The target is a thioesterase domain-containing protein from an unclassified Leptospira, possibly just one domain of it.

Target sequence: MEIWKPVKNLPYKMCFGCGGANEVGLKMEFESNGKQVRSFTHIPQHLAGWSNLAHGGVLATILDETMAWAAIYLERSYILTKKMSVEFLKPVFVGDKLETRGHIIQKISNKEVSVYAEIKNEQGTIVAKSDGIIALFTPESIRKFGFLEEDYLVDFERVVLNQ

Starting binder sequence: GEIDFKLIAELLKDFGVKVYVDDDGNFRFDFNPEILNYSSEERQKLAEIMEKLIYQLAKAGLIDEDDKEDFLTLIRAVLAQ

This is the structural model for those sequences.
């Protein structure tokens, strides 16, 4: 029996994918069972591409966020996406209910993971998928390159990395 | 040629970047928030200076390969667009 627990995030983030304070973003929320992360989303009307199709870049954002959160949650690390590849397999329309799952394929080193994500429709069909390489940083290593404010790092560690 | 670390530290200070060694002996970089207002050209120039410093520190054995890799990845992601 598989148990999925909510993955905590900071409420004031403006990320286009997962930011709760971003009024025009996707506001993705995640759950984890300890092996994978998942999110349930749908494409809002303002993020359409051709006609009533979801924009491919929005699907790529959903996949990237899911791969990122797999690395953040399962490796308890700060991350940067180094590369990703996306395959679009089936059309996705505005309003489709989507389940996206992500997991780590392989820990390449202490500094890198390969990650996979896939989007499924309500019928269980994979409509898009991705793989990527994500760089990992510890709380100690990220502070050696001081581009983020300490208050933010303390909040992120307390709420996200130490959950 | 050998790089004058004091000269590089002064150049980085003029760009709003402080370079120092912490109590544990680790090199650290602190950025002035105004760096977000630099032009793309200014950020690229800063990135080139910092990458050169990172390679020289690694060559001199003053940072290890883990720190070298981290610094280069972050410089490229944050400064070089």
């Amino acid at each position: 029996m598989e148990i999925w627990k909510p993955v905590k995030n900071l409420p004031y983030k403006m990320c286009f994918g997962c930011g709760g304070a971003n009024e025009v973003g996707l506001k993705m929320e995640f759950e984890s069972n300890g092996k994978q992360v998942r999110s349930f989303t749908h494409i809002p009307q303002h993020l359409a591409g051709w006609s009533n199709l979801a924009h491919g870049g929005v699907l790529a954002t959903i996949l990237d966020e899911t791969m990122a959160w797999a690395a953040i949650y399962l490796e308890r690390s700060y991350i940067l996406t180094k590369k990703m590849s996306v395959e679009f397999l089936k059309p996705v329309f505005v309003g489709d209910k989507l389940e996206t799952r992500g997991h780590i394929i392989q820990k390449i080193s202490n500094k890198e993971v390969s990650v996979y994500a896939e989007i499924k429709n309500e019928q269980g069909t994979i409509v898009a998928k991705s793989d990527g390489i994500i760089a990992l940083f510890t709380p100690e290593s990220i502070r050696k390159f001081g581009f983020l404010e300490e208050d933010y790092l303390v909040d992120f560690e307390r709420v996200v990395l130490n959950q | 040629g050998e790089i004058d670390f004091k000269l590089i530290a002064e150049l980085l200070k003029d760009f709003g970047v402080k370079v120092y060694v912490d109590d544990d002996g680790n090199f650290r970089f602190d950025f002035n928030p105004e760096i977000l207002n630099y032009s793309s050209e200014e950020r690229q120039k800063l990135a080139e200076i910092m990458e050169k410093l990172i390679y020289q520190l690694a060559k001199a054995g003053l940072i290890d390969e883990d720190d070298k890799e981290d610094f280069l990845t972050l410089i490229r992601a944050v400064l070089a667009q």

All structures here are predictions, and every effect on binding is judged from their computed interface scores rather than measured.

Round 1: what happens when F71K puts a lysine in the binder's fourth helix?

Result: The substitution is predicted to impair binding severely, so the starting design remains the incumbent. F71 lies against target K144 and F145, whereas the lysine variant yields no reliable model of the complex. A positive charge probably suits neither the neighboring lysine nor the aromatic ring.

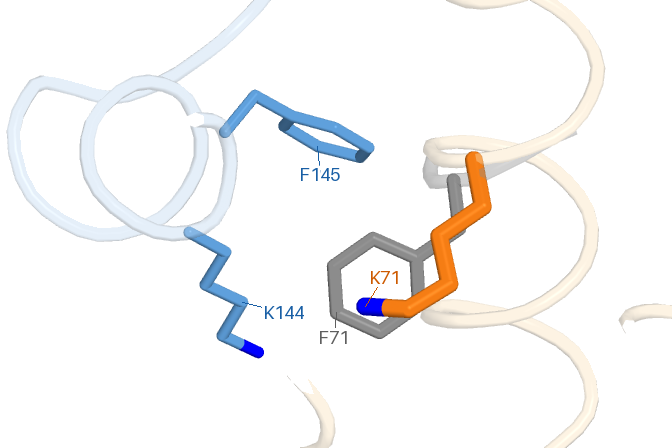
F71K beside target K144 and F145, with the old side chain gray, the new one orange and target residues blue. These views use one predicted model apiece and draw its polar contacts as dashes; only those that persist from model to model count as bonds in the text.

Round 2: how does L74V, one turn along the same helix, fare?

Result: It scores far below the incumbent and is dropped. L74 nestles among target L80, F137, I142, F145 and F147; with valine, the binder cannot be placed with confidence. Valine is also hydrophobic, but likely too short to fill this nonpolar patch.

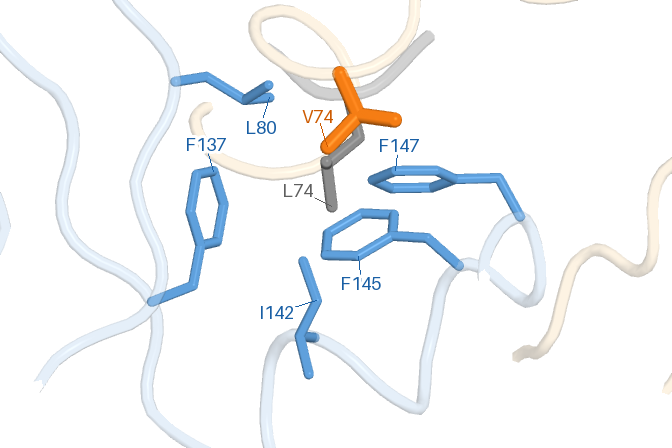
L74V with target L80, F137, I142, F145 and F147.

Round 3: what does I75V do at the next position?

Result: The score is about unchanged, and the incumbent stays. Isoleucine and valine both touch target F145, suggesting that the extra methyl group contributes little.

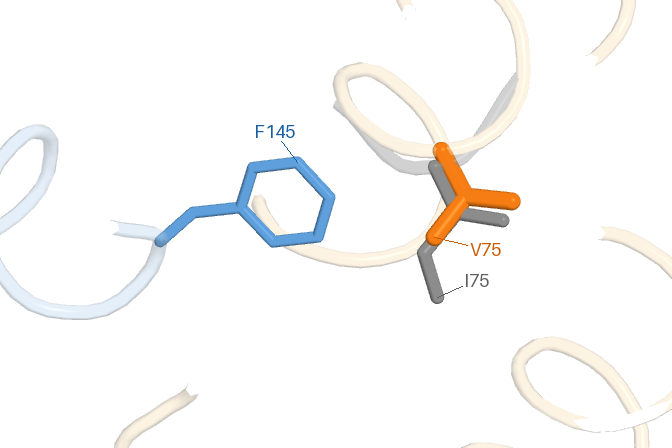
I75V with target F145.

Round 4: what follows from R28W, in the binder's second strand?

Result: This substitution is predicted to improve binding, and the variant becomes the incumbent. R28 hydrogen-bonds to the backbone of target R143 and rests against K144. Tryptophan gives up that bond but lies against both residues. Its broad ring may suit their long side chains, and it removes a positive charge from beside two basic residues.

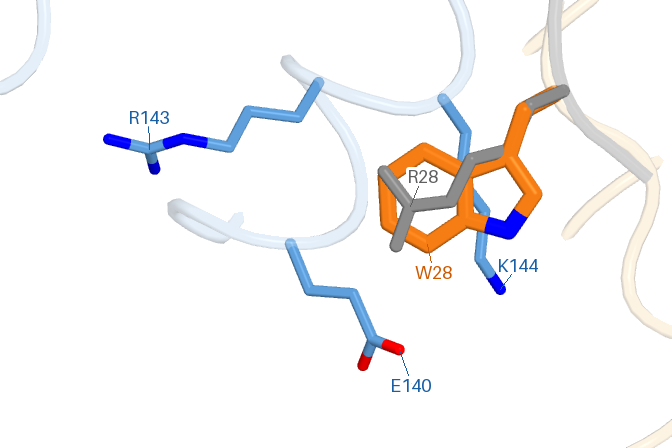
R28W with target E140, R143 and K144.

Round 5: with W28 in place, how does F31I in a binder loop compare?

Result: It scores level with the incumbent and is not kept. F31 contacts target F145, G146 and F147, and forms a backbone-to-backbone hydrogen bond with G146. Isoleucine keeps that bond and both phenylalanine contacts, while binder F29 gains contact with F145. An aliphatic side chain seems adequate in this setting.

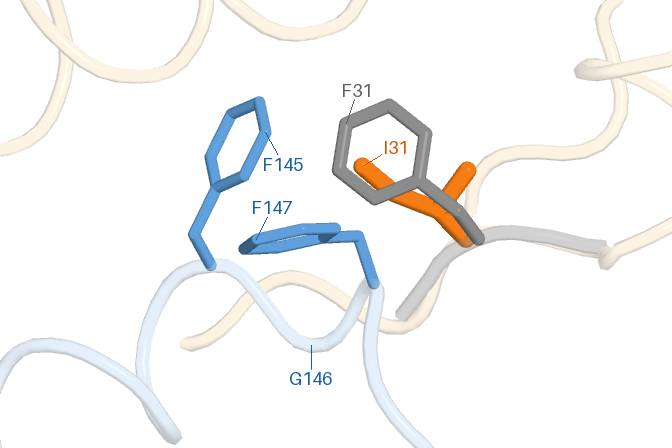
F31I with target F145, G146 and F147.

Round 6: what is the effect of T73I in the fourth helix?

Result: Predicted binding hardly changes, so T73 stays. Threonine touches target F137, and isoleucine reaches A135 as well, but the added nonpolar contact brings no clear benefit.

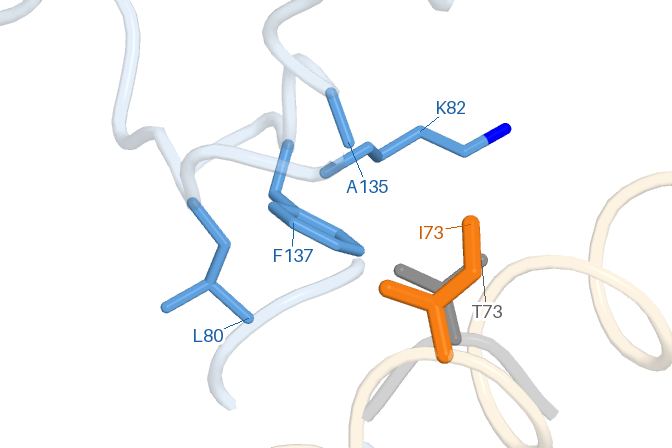
T73I with target L80, K82, A135 and F137.

Round 7: does E69M, also in the fourth helix, change anything?

Result: The variant is neither superior nor inferior by the score, and is set aside. E69 leans on target K111 and sits near the like-charged E112. Neutral methionine touches both, so any repulsion it relieves is apparently minor or offset by other effects.

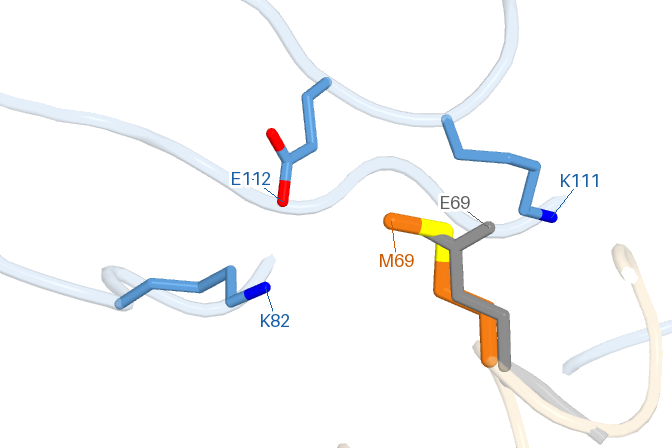
E69M with target K82, K111 and E112.

Round 8: how does the binder respond to F71L?

Result: It is expected to be a much weaker binder, and F71 stays. Where phenylalanine meets target K144 and F145, leucine leaves no dependable binding arrangement. Charge alone therefore cannot account for the results at this position; the size or flat shape of the ring probably matters.

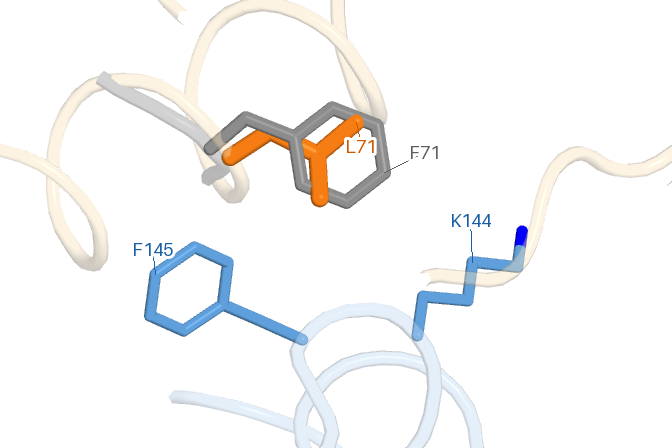
F71L with target K144 and F145.

Round 9: what comes of P33A, in the binder's second helix?

Result: The two designs score much alike, and the incumbent is retained. Proline only grazes target E149, and alanine makes no lasting target contact. Binder L79 picks up contact with F145, without a noticeable gain.

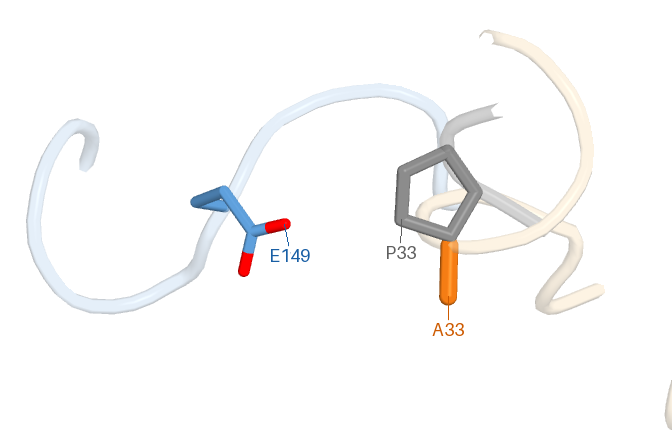
P33A with target E149.

Round 10: how does Y55N in the third helix affect the design?

Result: Predicted binding is about the same, and Y55 remains. Neither tyrosine nor asparagine consistently touches the target, which probably explains the indifference. Binder F31 loses its packing against target G146 at no evident cost.

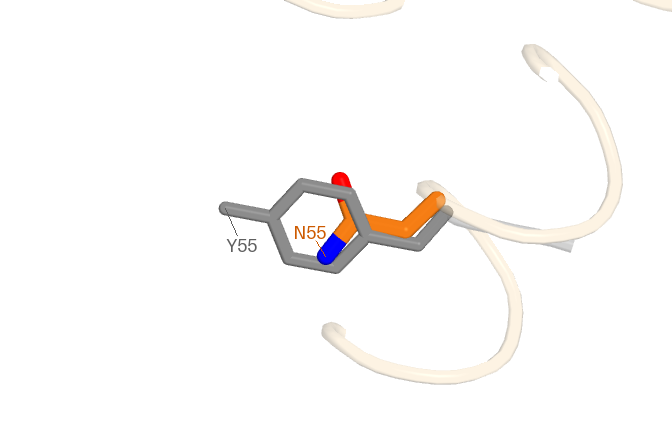
Y55N, with no target residue near enough to be drawn.

Round 11: what does I75V do now that the incumbent carries W28?

Result: Once more it scores on a par with the incumbent and is not adopted. Valine preserves isoleucine's contact with target F145, so either branched side chain appears to serve.

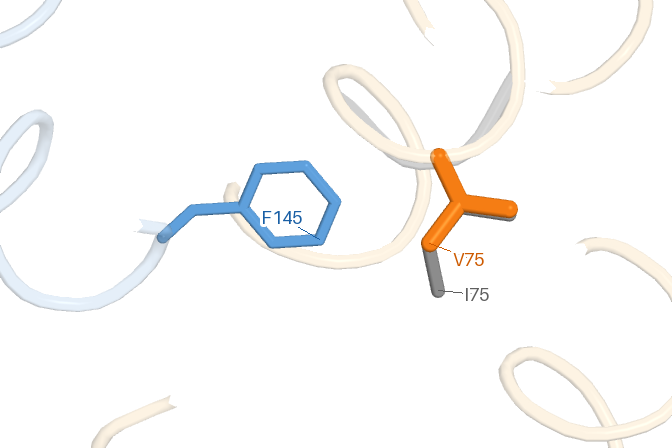
I75V with target F145.

Round 12: what happens with F31A in the binder loop?

Result: The variant is predicted to bind more weakly and is discarded. Alanine keeps the backbone hydrogen bond to target G146 and the contact with F147, but no longer packs against F145 or G146. Binder F29 loses its own backbone bond to G146, although L79 gains contact with F147. A larger side chain at position 31 may help hold this stretch of backbone against the target.

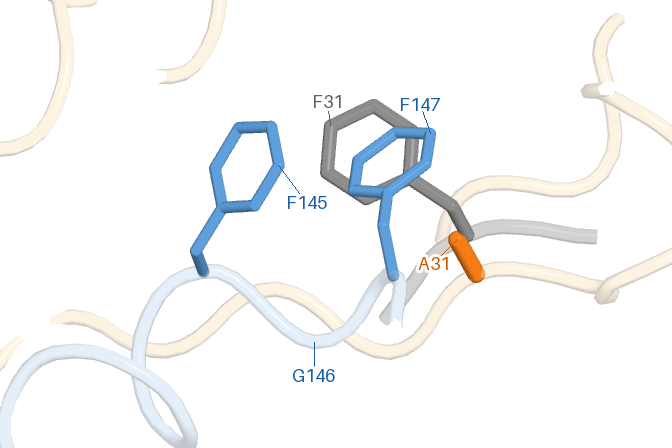
F31A with target F145, G146 and F147.

Round 13: how does D66S in the fourth helix fare?

Result: The score barely moves, so D66 stays. Aspartate rests against target K111, while serine hydrogen-bonds to it. The negative charge seems dispensable here.

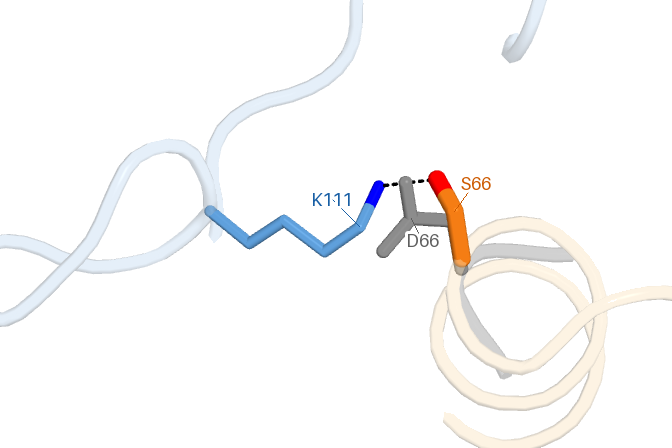
D66S with target K111.

Round 14: what does A77F do, near the end of that helix?

Result: It is expected to bind about as well as the incumbent, which is retained. Alanine and phenylalanine both contact target L80, and the large ring finds no new partner.

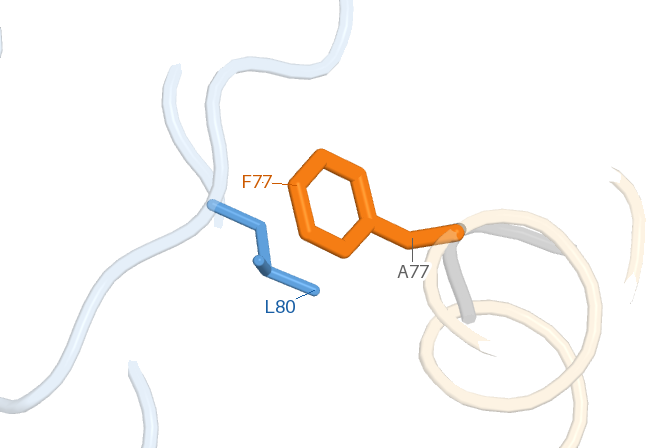
A77F with target L80.

Round 15: and what about A77L at the same position?

Result: This variant scores far above the incumbent and replaces it, carrying W28 and L77 forward. Like alanine, leucine contacts target L80, but the interface shifts elsewhere. Binder N32 now lies against F147 and hydrogen-bonds to the backbone of L148, L79 meets F145, and F31 stops packing against G146 and F147. Leucine may fit L80 better than either a methyl group or a rigid ring and so reseat the binder, though its own contacts do not explain so large a gain.

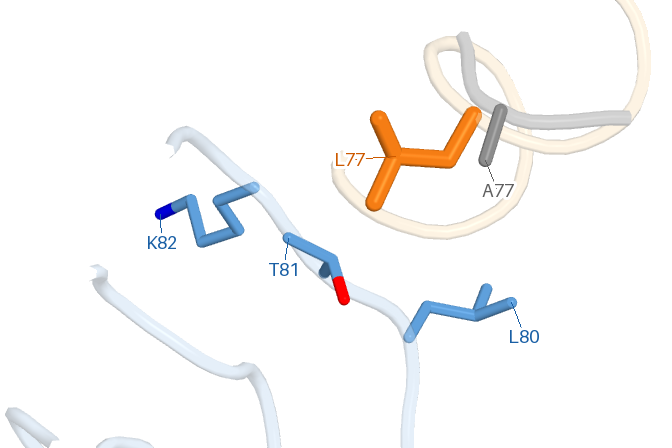
A77L with target L80, T81 and K82.

Round 16: how does F31I compare in the design carrying W28 and L77?

Result: Here it is inferior by the score, and F31 stays. Isoleucine keeps phenylalanine's contact with target F145 and its backbone bond to G146, and adds F147; binder F29 and M50 also reach F145. However, F29 loses its backbone bond to G146, and N32 loses both its F147 contact and its bond to L148. A substitution that was neutral in round 5 may now be costly because it disturbs the loop arrangement that came with L77.

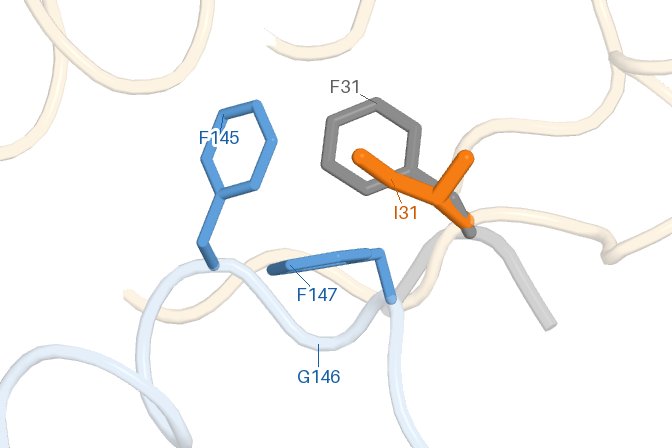
F31I with target F145, G146 and F147.

Round 17: what does F71K do in this same incumbent?

Result: It is predicted to bind far more weakly and is not kept. Lysine only brushes target K144 and F145, against which phenylalanine packs. Binder F29 loses its backbone bond to G146, and N32 lets go of F147 and L148. New contacts from binder N26 to K144, F29 to F145 and F31 to G146 do not compensate, again suggesting that the ring anchors the interface.

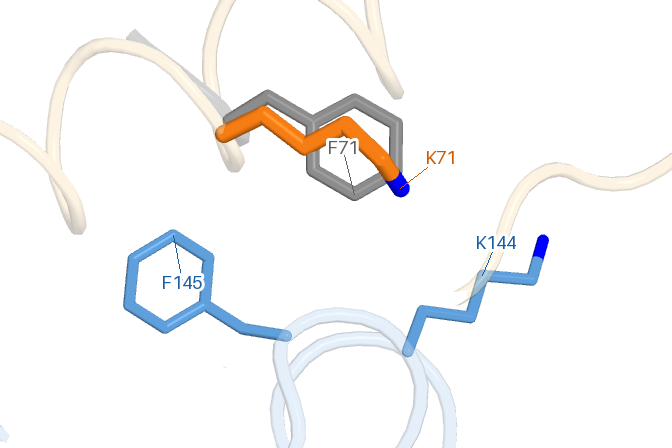
F71K with target K144 and F145.

The best design overall carries R28W and A77L. It scores far above the starting binder, and its interface is predicted with confidence.

Final binder sequence: GEIDFKLIAELLKDFGVKVYVDDDGNFWFDFNPEILNYSSEERQKLAEIMEKLIYQLAKAGLIDEDDKEDFLTLIRLVLAQ

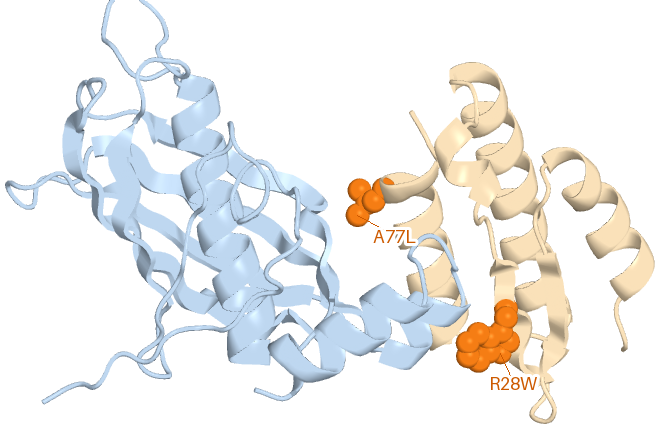
The final complex, with the target pale blue, the binder pale orange and side chains that differ from the start as orange spheres.

Against this target, the predictions favor a hydrophobic helix face covering F145 and the nearby F137, F147 and L80. They favor phenylalanine at binder position 71, leucine over valine at 74, and leucine over alanine or phenylalanine at 77. Position 75 accepts isoleucine or valine, and V78 and L79 complete this face in the model.

Beside the helix, the predictions favor tryptophan over arginine at 28, lying against target E140, R143 and K144, and phenylalanine at 31. The best model has backbone hydrogen bonds from binder F29 to target K144 and G146 and from F31 to G146, along with a bond from N32 to the L148 backbone. Binder D67 and D70 form salt bridges with target K144 and K111, respectively, though neither was varied. The substitutions tried at binder positions 33, 55, 66, 69 and 73 make little difference.

The changes to avoid, by these predictions, are lysine or leucine at 71, valine at 74, alanine at 31 and, once L77 is present, isoleucine at 31.